# Shaping a nanobody against a PRC-barrel protein

How does a binder cover greasy side chains while accommodating the charged and polar groups beside them? That is the problem posed by this site on a PRC-barrel domain-containing protein from Aerosakkonema funiforme, where leucine, isoleucine and methionine lie among acids and amides.

The target: MAFLRIDEFYPNYRKKLFGGDDIKGLAVYASGTDREIGIVLDALVDWDGRFQYLVIDTSSWGFAKKVLLPINSCLVDYEERRVYADGINKQKIQYLPDYYSTEQVDEDYEEQVRLIYEMQDANYLLAEQKQTISYHH

The starting nanobody: EVQLVESGGGLVQAGGSLRLSCAASGSIINVNMMGWYRQAPGKQRVVVASILGDDYALYSNSVKGRFTISRDNAKNTVYLQMNSLKPEDTAVYYCWLLKNNRKRYWGQGTQVTVSS

Computed backbone of the complex, before any changes:
Amino acid sequence: MAFLRIDEFYPNYRKKLFGGDDIKGLAVYASGTDREIGIVLDALVDWDGRFQYLVIDTSSWGFAKKVLLPINSCLVDYEERRVYADGINKQKIQYLPDYYSTEQVDEDYEEQVRLIYEMQDANYLLAEQKQTISYHH
Amino acid sequence: EVQLVESGGGLVQAGGSLRLSCAASGSIINVNMMGWYRQAPGKQRVVVASILGDDYALYSNSVKGRFTISRDNAKNTVYLQMNSLKPEDTAVYYCWLLKNNRKRYWGQGTQVTVSS
Repeated sequence: MAFLRIDEFYPNYRKKLFGGDDIKGLAVYASGTDREIGIVLDALVDWDGRFQYLVIDTSSWGFAKKVLLPINSCLVDYEERRVYADGINKQKIQYLPDYYSTEQVDEDYEEQVRLIYEMQDANYLLAEQKQTISYHH
Repeated sequence: EVQLVESGGGLVQAGGSLRLSCAASGSIINVNMMGWYRQAPGKQRVVVASILGDDYALYSNSVKGRFTISRDNAKNTVYLQMNSLKPEDTAVYYCWLLKNNRKRYWGQGTQVTVSS
């Protein structure tokens, strides 16, 4: 089992890591478009407690599924209460694998997710540069 | 179980073209994700192109604008048209597809060699 849910690793993570704020419930936007994609339901960490993925609920967009967003593909803005996701759009969300539990997330699952976020479609305009994604606390 | 057989590799001069084919042993109509990886000598296997659903193509930066992925469901075949080939495109090219229950199938690979 490669990943844990954040509250399995840190049961009181909100008080310890975020000063009372919570990453759960933040709205997720596609970078550069101001399009809301969904909301954060959960976060996945590795066994060292490092954030690896956000779990995103996309049901408000009619996809009826939860998907993973790699932490290195996003920027978390706690002041604005937003997550900005790079390399994703509504068309790509259709092809992301459904997320139900951490047990699904093996190497092949991760590669499918990474492929979709990192590769470019025919309508993609090349961005200036890739931003370094970080979160604090 | 699905078998994948690549063809169309070979030796070509820089600036030339090749078309790779990947024939599947069964129907691909319900396969939503297929593509090509390549592995250069001494390097890890990397993704080149993927086709999502029937016609949504994705490309790595290194091949975008030069390569075109397509599929023909009636022939159960995936294609990679490679134009404007460069020596750095030299690699073994592997076809793959992903079945609905996340089982991934790989071909045996076909060698592409691009000479200067």

Every structure and binding change here is computed, not measured. Residues are numbered sequentially along each chain, without an antibody numbering scheme. Each round makes swaps in the parent sequence, the best binder so far.

## Round 1: L52→Y/L58→I/R102→N

Does L52→Y/L58→I/R102→N give better affinity than the starting sequence has?

Prediction: No, far poorer affinity.

In the parent's CDR2, L52 rests against target Y95 and I116, and L58 against target K92, M119 and D121. CDR3's R102 only grazes the target. The variant cannot be placed reliably, so no single swap can be blamed.

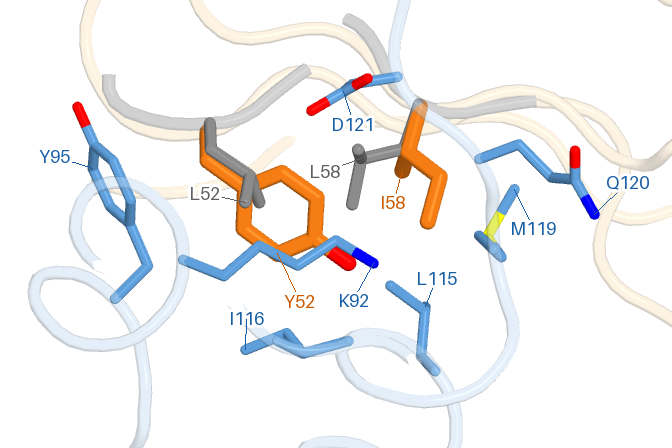
L58→I and L52→Y overlaid on the parent's pose, with old side chains gray, new ones orange, and target residues, including Y95 and M119, blue. Each close-up shows one of several predicted models, with close polar atoms joined by dashes; only those that persist from model to model count as bonds in the text.

## Round 2: N32→D/L52→S/Y59→W

What's the verdict on N32→D/L52→S/Y59→W?

Prediction: Neutral, with binding about the same.

S52 gives up target I116 but hydrogen-bonds to target Y95, which D32 in CDR1 now brushes. W59 keeps CDR2's backbone hydrogen bond to target Q120 and adds contact with target D121. Gains and losses may cancel, and the parent stays.

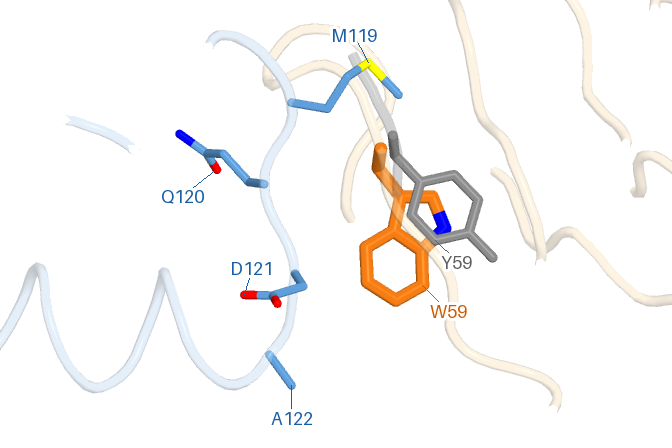
Y59→W beside target Q120 and D121.

## Round 3: S50→V

Would you expect S50→V to hold the target more firmly?

Prediction: Yes, more firmly.

This CDR2 position shifts its contact from target L115 to M119. Valine's methyl groups plausibly suit that greasy patch better than a hydroxyl does, even though framework N61 loses its hydrogen bond to target Q120. V50 joins the parent sequence.

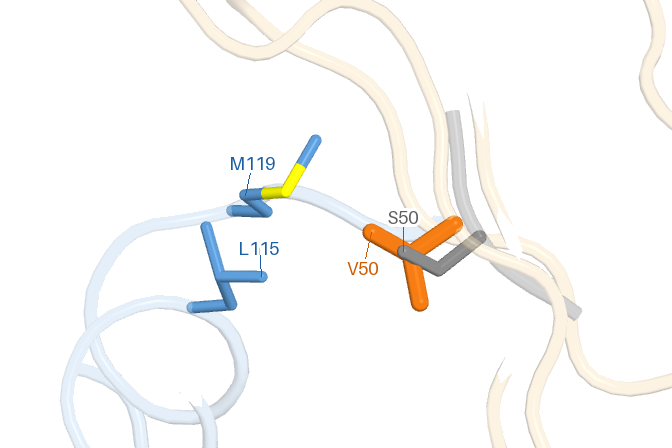
S50→V with target L115 and M119.

## Round 4: Y59→F

Gain, loss or no change from Y59→F?

Prediction: No change.

The bond to target Q120 runs backbone to backbone, so it survives removal of the tyrosine hydroxyl. The parent keeps Y59.

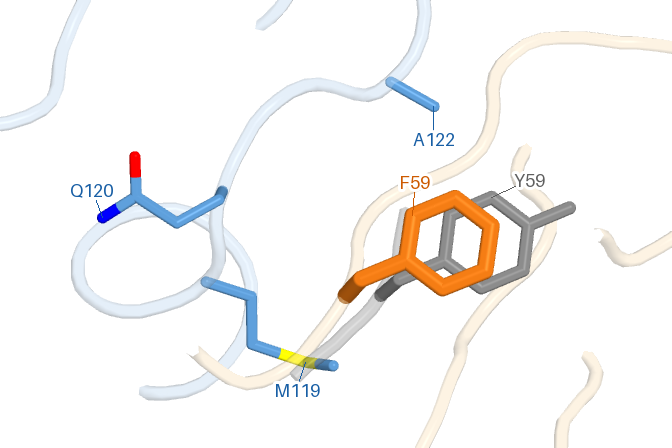
Y59→F near target M119, Q120 and A122.

## Round 5: R104→K

Does R104→K improve on the parent's affinity?

Prediction: No, about equal affinity.

In CDR3, R104 lies against target D108 and E111, forming a salt bridge with the former. Lysine bridges both acids but nestles only against the first. The extra charge pairing brings no evident benefit, and R104 stays.

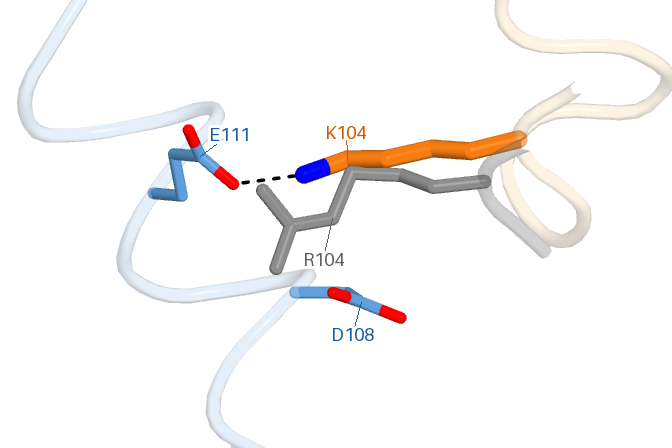
R104→K facing target D108 and E111.

## Round 6: A57→L

How should we judge A57→L?

Prediction: Unfavourable, with weaker binding.

This CDR2 alanine only skims target Q120 and D121, and leucine does little more. Meanwhile the binder's L58 loses target K92 and Q120, suggesting that the added bulk disturbs its neighbour. The swap is dropped.

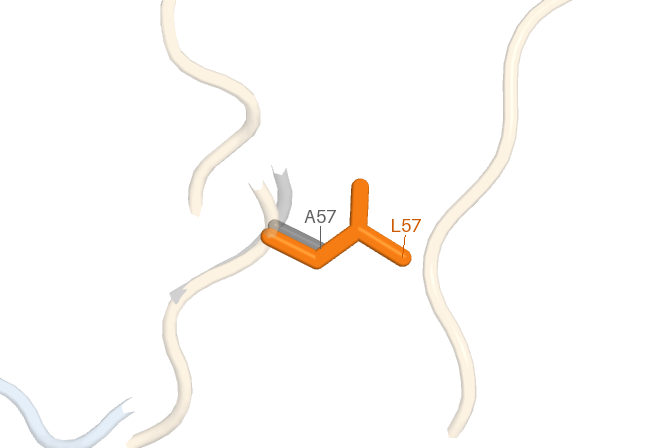
A57→L, with no target residue close enough to draw.

## Round 7: L52→S/Y56→F/R104→H

Is the target held more firmly after L52→S/Y56→F/R104→H?

Prediction: No, far less firmly.

F56 in CDR2 keeps the ring contacts but loses the hydrogen bond to target D121, and H104 lacks the salt bridge to target D108. S52 gains a hydrogen bond to target Y95, while binder M33 and V47 both leave target L115. Any of these losses could matter, and no swap is kept.

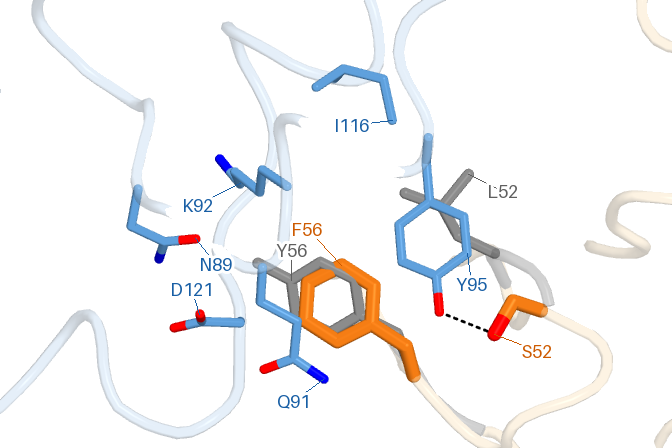
Y56→F and L52→S among target K92, Y95 and D121.

## Round 8: L58→V

Does L58→V bring a gain, a loss or neither?

Prediction: A loss.

Valine still meets target M119 and Q120 but no longer reaches target K92 or D121. Leucine's extra length seems useful, and L58 stays.

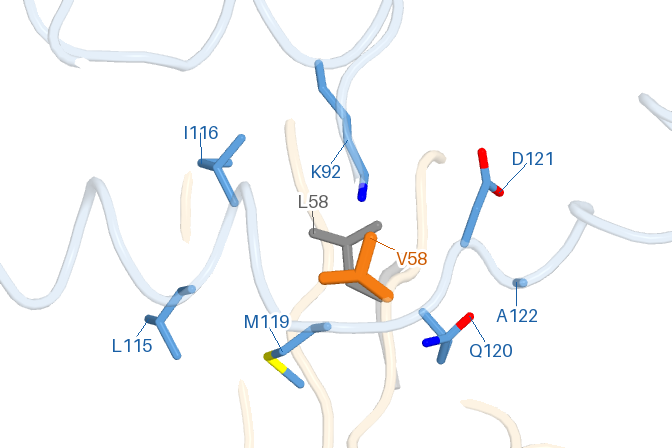
L58→V with target K92, M119, Q120 and D121.

## Round 9: N32→Y/V50→A/Y59→V

What's your verdict on N32→Y/V50→A/Y59→V?

Prediction: Unfavourable, as binding weakens.

Y32 hardly reaches the target, and V59 preserves the backbone bond. A50 touches target L115 instead of M119, as serine did. Losing valine's contact is a plausible cause, though this round does not isolate it. The parent stands.

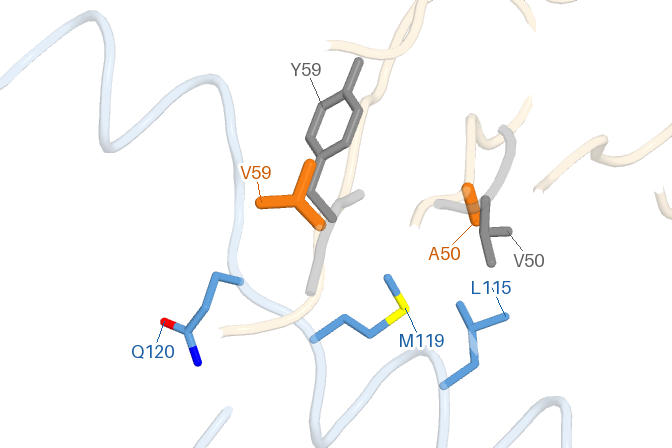
Y59→V and V50→A near target L115, M119 and Q120.

## Round 10: R104→S

Do you think R104→S tightens the hold on the target?

Prediction: Yes, the hold is firmer.

Serine replaces the salt bridge to target D108 with side-chain and backbone hydrogen bonds. Binder M33 and L52 gain contact with target I116, although L58 loses some contacts. A small polar residue may let the surfaces settle closer. S104 is carried forward.

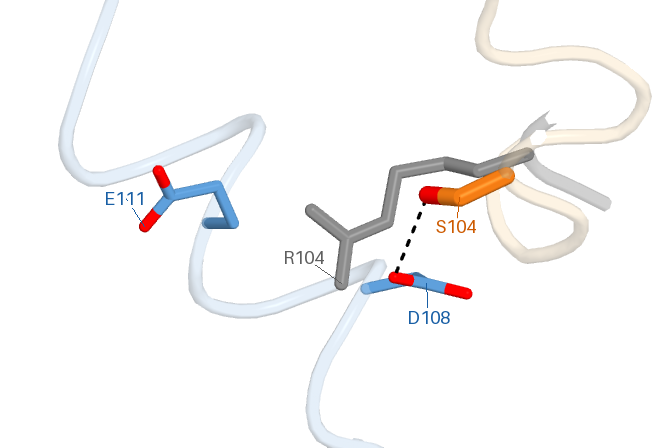
R104→S beside target D108 and E111.

## Round 11: A57→L

Gain, loss or no change from A57→L on this new parent?

Prediction: Loss.

Leucine again merely brushes the target's loop. In CDR3, L98 loses target D108, and N101 loses target P97 and Q112. The contacts do not show why the effect travels there. A57 stays.

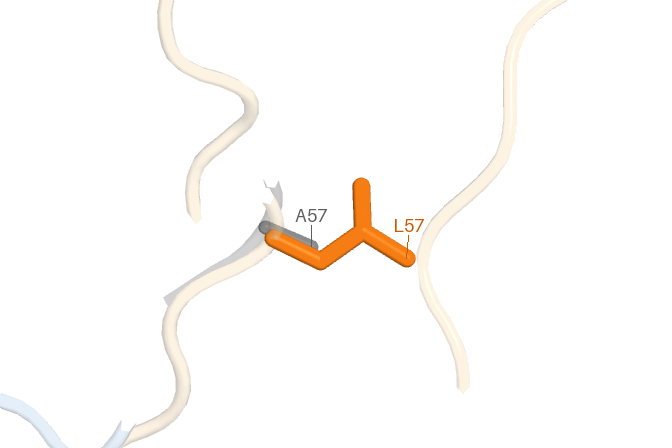
A57→L, with no target residue within drawing distance.

## Round 12: Y56→D

Does Y56→D give better affinity than the parent has?

Prediction: No, much poorer affinity.

Y56 lies against target Q91, K92, Y95 and D121, hydrogen-bonding to the last. Aspartate removes the ring and would put negative charge near an acid. That explanation is an inference, since the variant has no dependable pose. The parent keeps Y56.

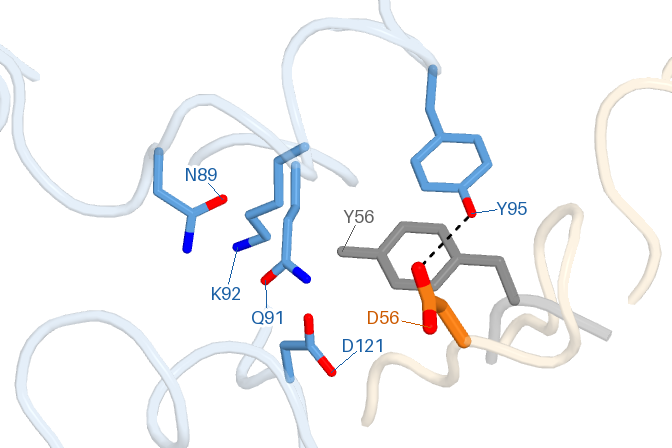
Y56→D with target Q91, K92, Y95 and D121.

## Round 13: L52→M/Y59→N/S104→A

How does L52→M/Y59→N/S104→A fare?

Prediction: Unfavourably, with weaker binding.

M52 and N59 preserve their predecessors' contacts. A104 keeps the backbone bond to target D108 but has no hydroxyl for the side-chain bond, and binder M33 loses target I116. Either loss may contribute, and all three swaps are dropped.

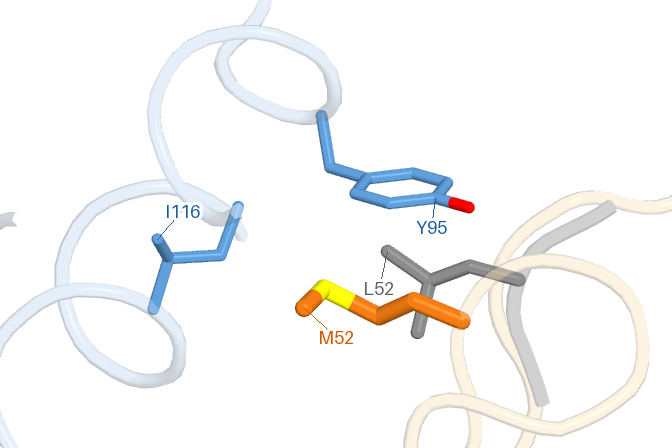
L52→M against target Y95 and I116.

## Round 14: Y59→E

Would Y59→E leave the target bound more firmly?

Prediction: No, about as firmly.

Glutamate keeps the backbone bond to target Q120 and touches target A122. Binder Y56 and A57 gain hydrogen bonds, perhaps offset by packing lost at binder L52, K64 and L98. The parent is unchanged.

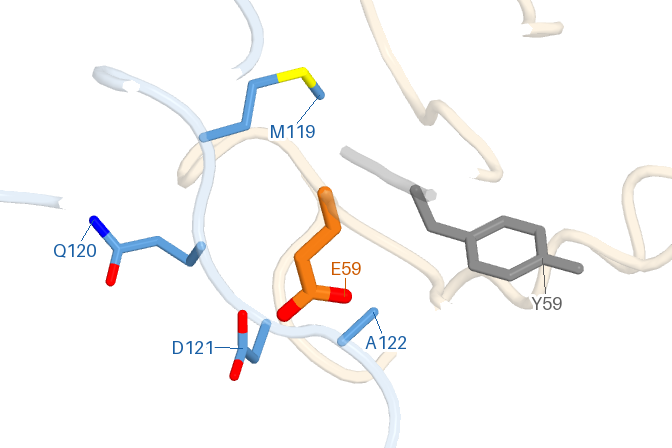
Y59→E alongside target Q120 and A122.

## Round 15: Y59→F

Gain, loss or no change from Y59→F, now alongside S104?

Prediction: No change.

The backbone bond to target Q120 persists, and contacts lost by binder K64 and N101 appear to cost little. Y59 stays.

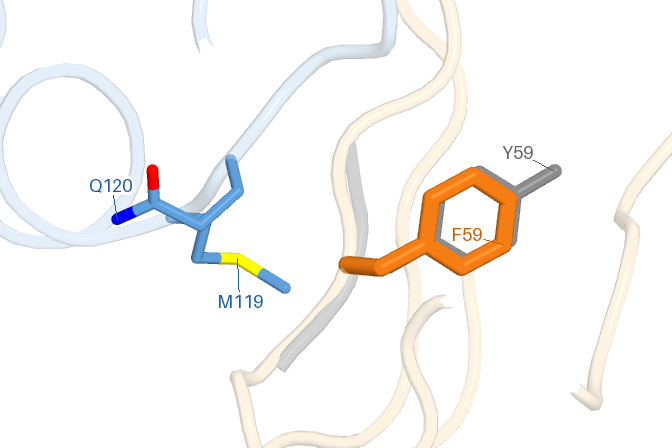
Y59→F next to target M119 and Q120.

## Round 16: A57→L/Y59→E/L98→V

Does A57→L/Y59→E/L98→V raise affinity above the parent's?

Prediction: Yes, better affinity.

Where alanine scarcely made contact, L57 presses against target A122 and L126, and its backbone hydrogen-bonds to target A122 and N123. E59 keeps its backbone bond and adds packing and a hydrogen bond with target Y124. V98 retains target Q112 but leaves D108.

Alone, A57→L was unfavourable and Y59→E neutral, so the swaps appear to cooperate. L98→V was never tried alone, leaving its share unknown. All three are kept.

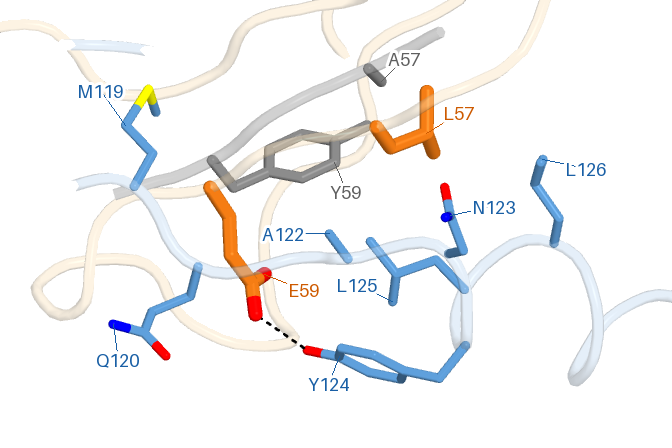
Y59→E and A57→L with target A122, N123, Y124 and L126.

## What this target wants

The best design carries S50→V/A57→L/Y59→E/L98→V/R104→S. It has a confidently modelled interface and is predicted to bind far better than the start.

Its sequence: EVQLVESGGGLVQAGGSLRLSCAASGSIINVNMMGWYRQAPGKQRVVVAVILGDDYLLESNSVKGRFTISRDNAKNTVYLQMNSLKPEDTAVYYCWLVKNNRKSYWGQGTQVTVSS

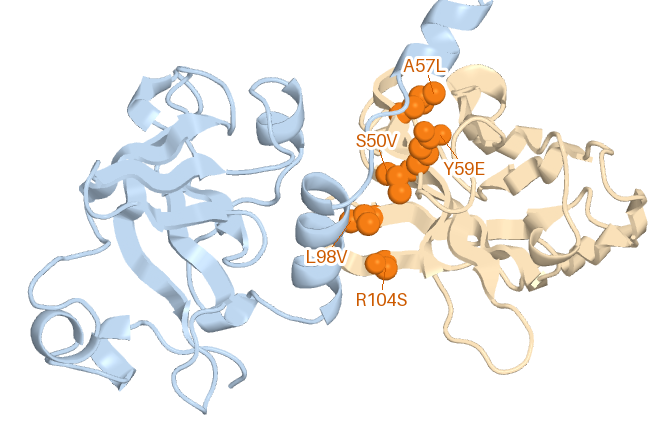
The final complex, with the target pale blue, the binder pale orange and the changed side chains as orange spheres.

The predictions favour nonpolar cover for target L115, I116 and M119, supplied by binder M33, V47, V50, L52, L58 and W96. Around that patch they favour hydrogen bonding, from a tyrosine at binder position 56 to target D121 and from a small serine at 104 to target D108, where positive charge is unnecessary.

Binder position 59 bonds through its backbone and tolerates varied side chains. Glutamate there, together with L57 and V98, extends the interface to target Y124 and L126. The predictions argue against shortening binder L58, replacing Y56 with aspartate, or introducing L57 on its own.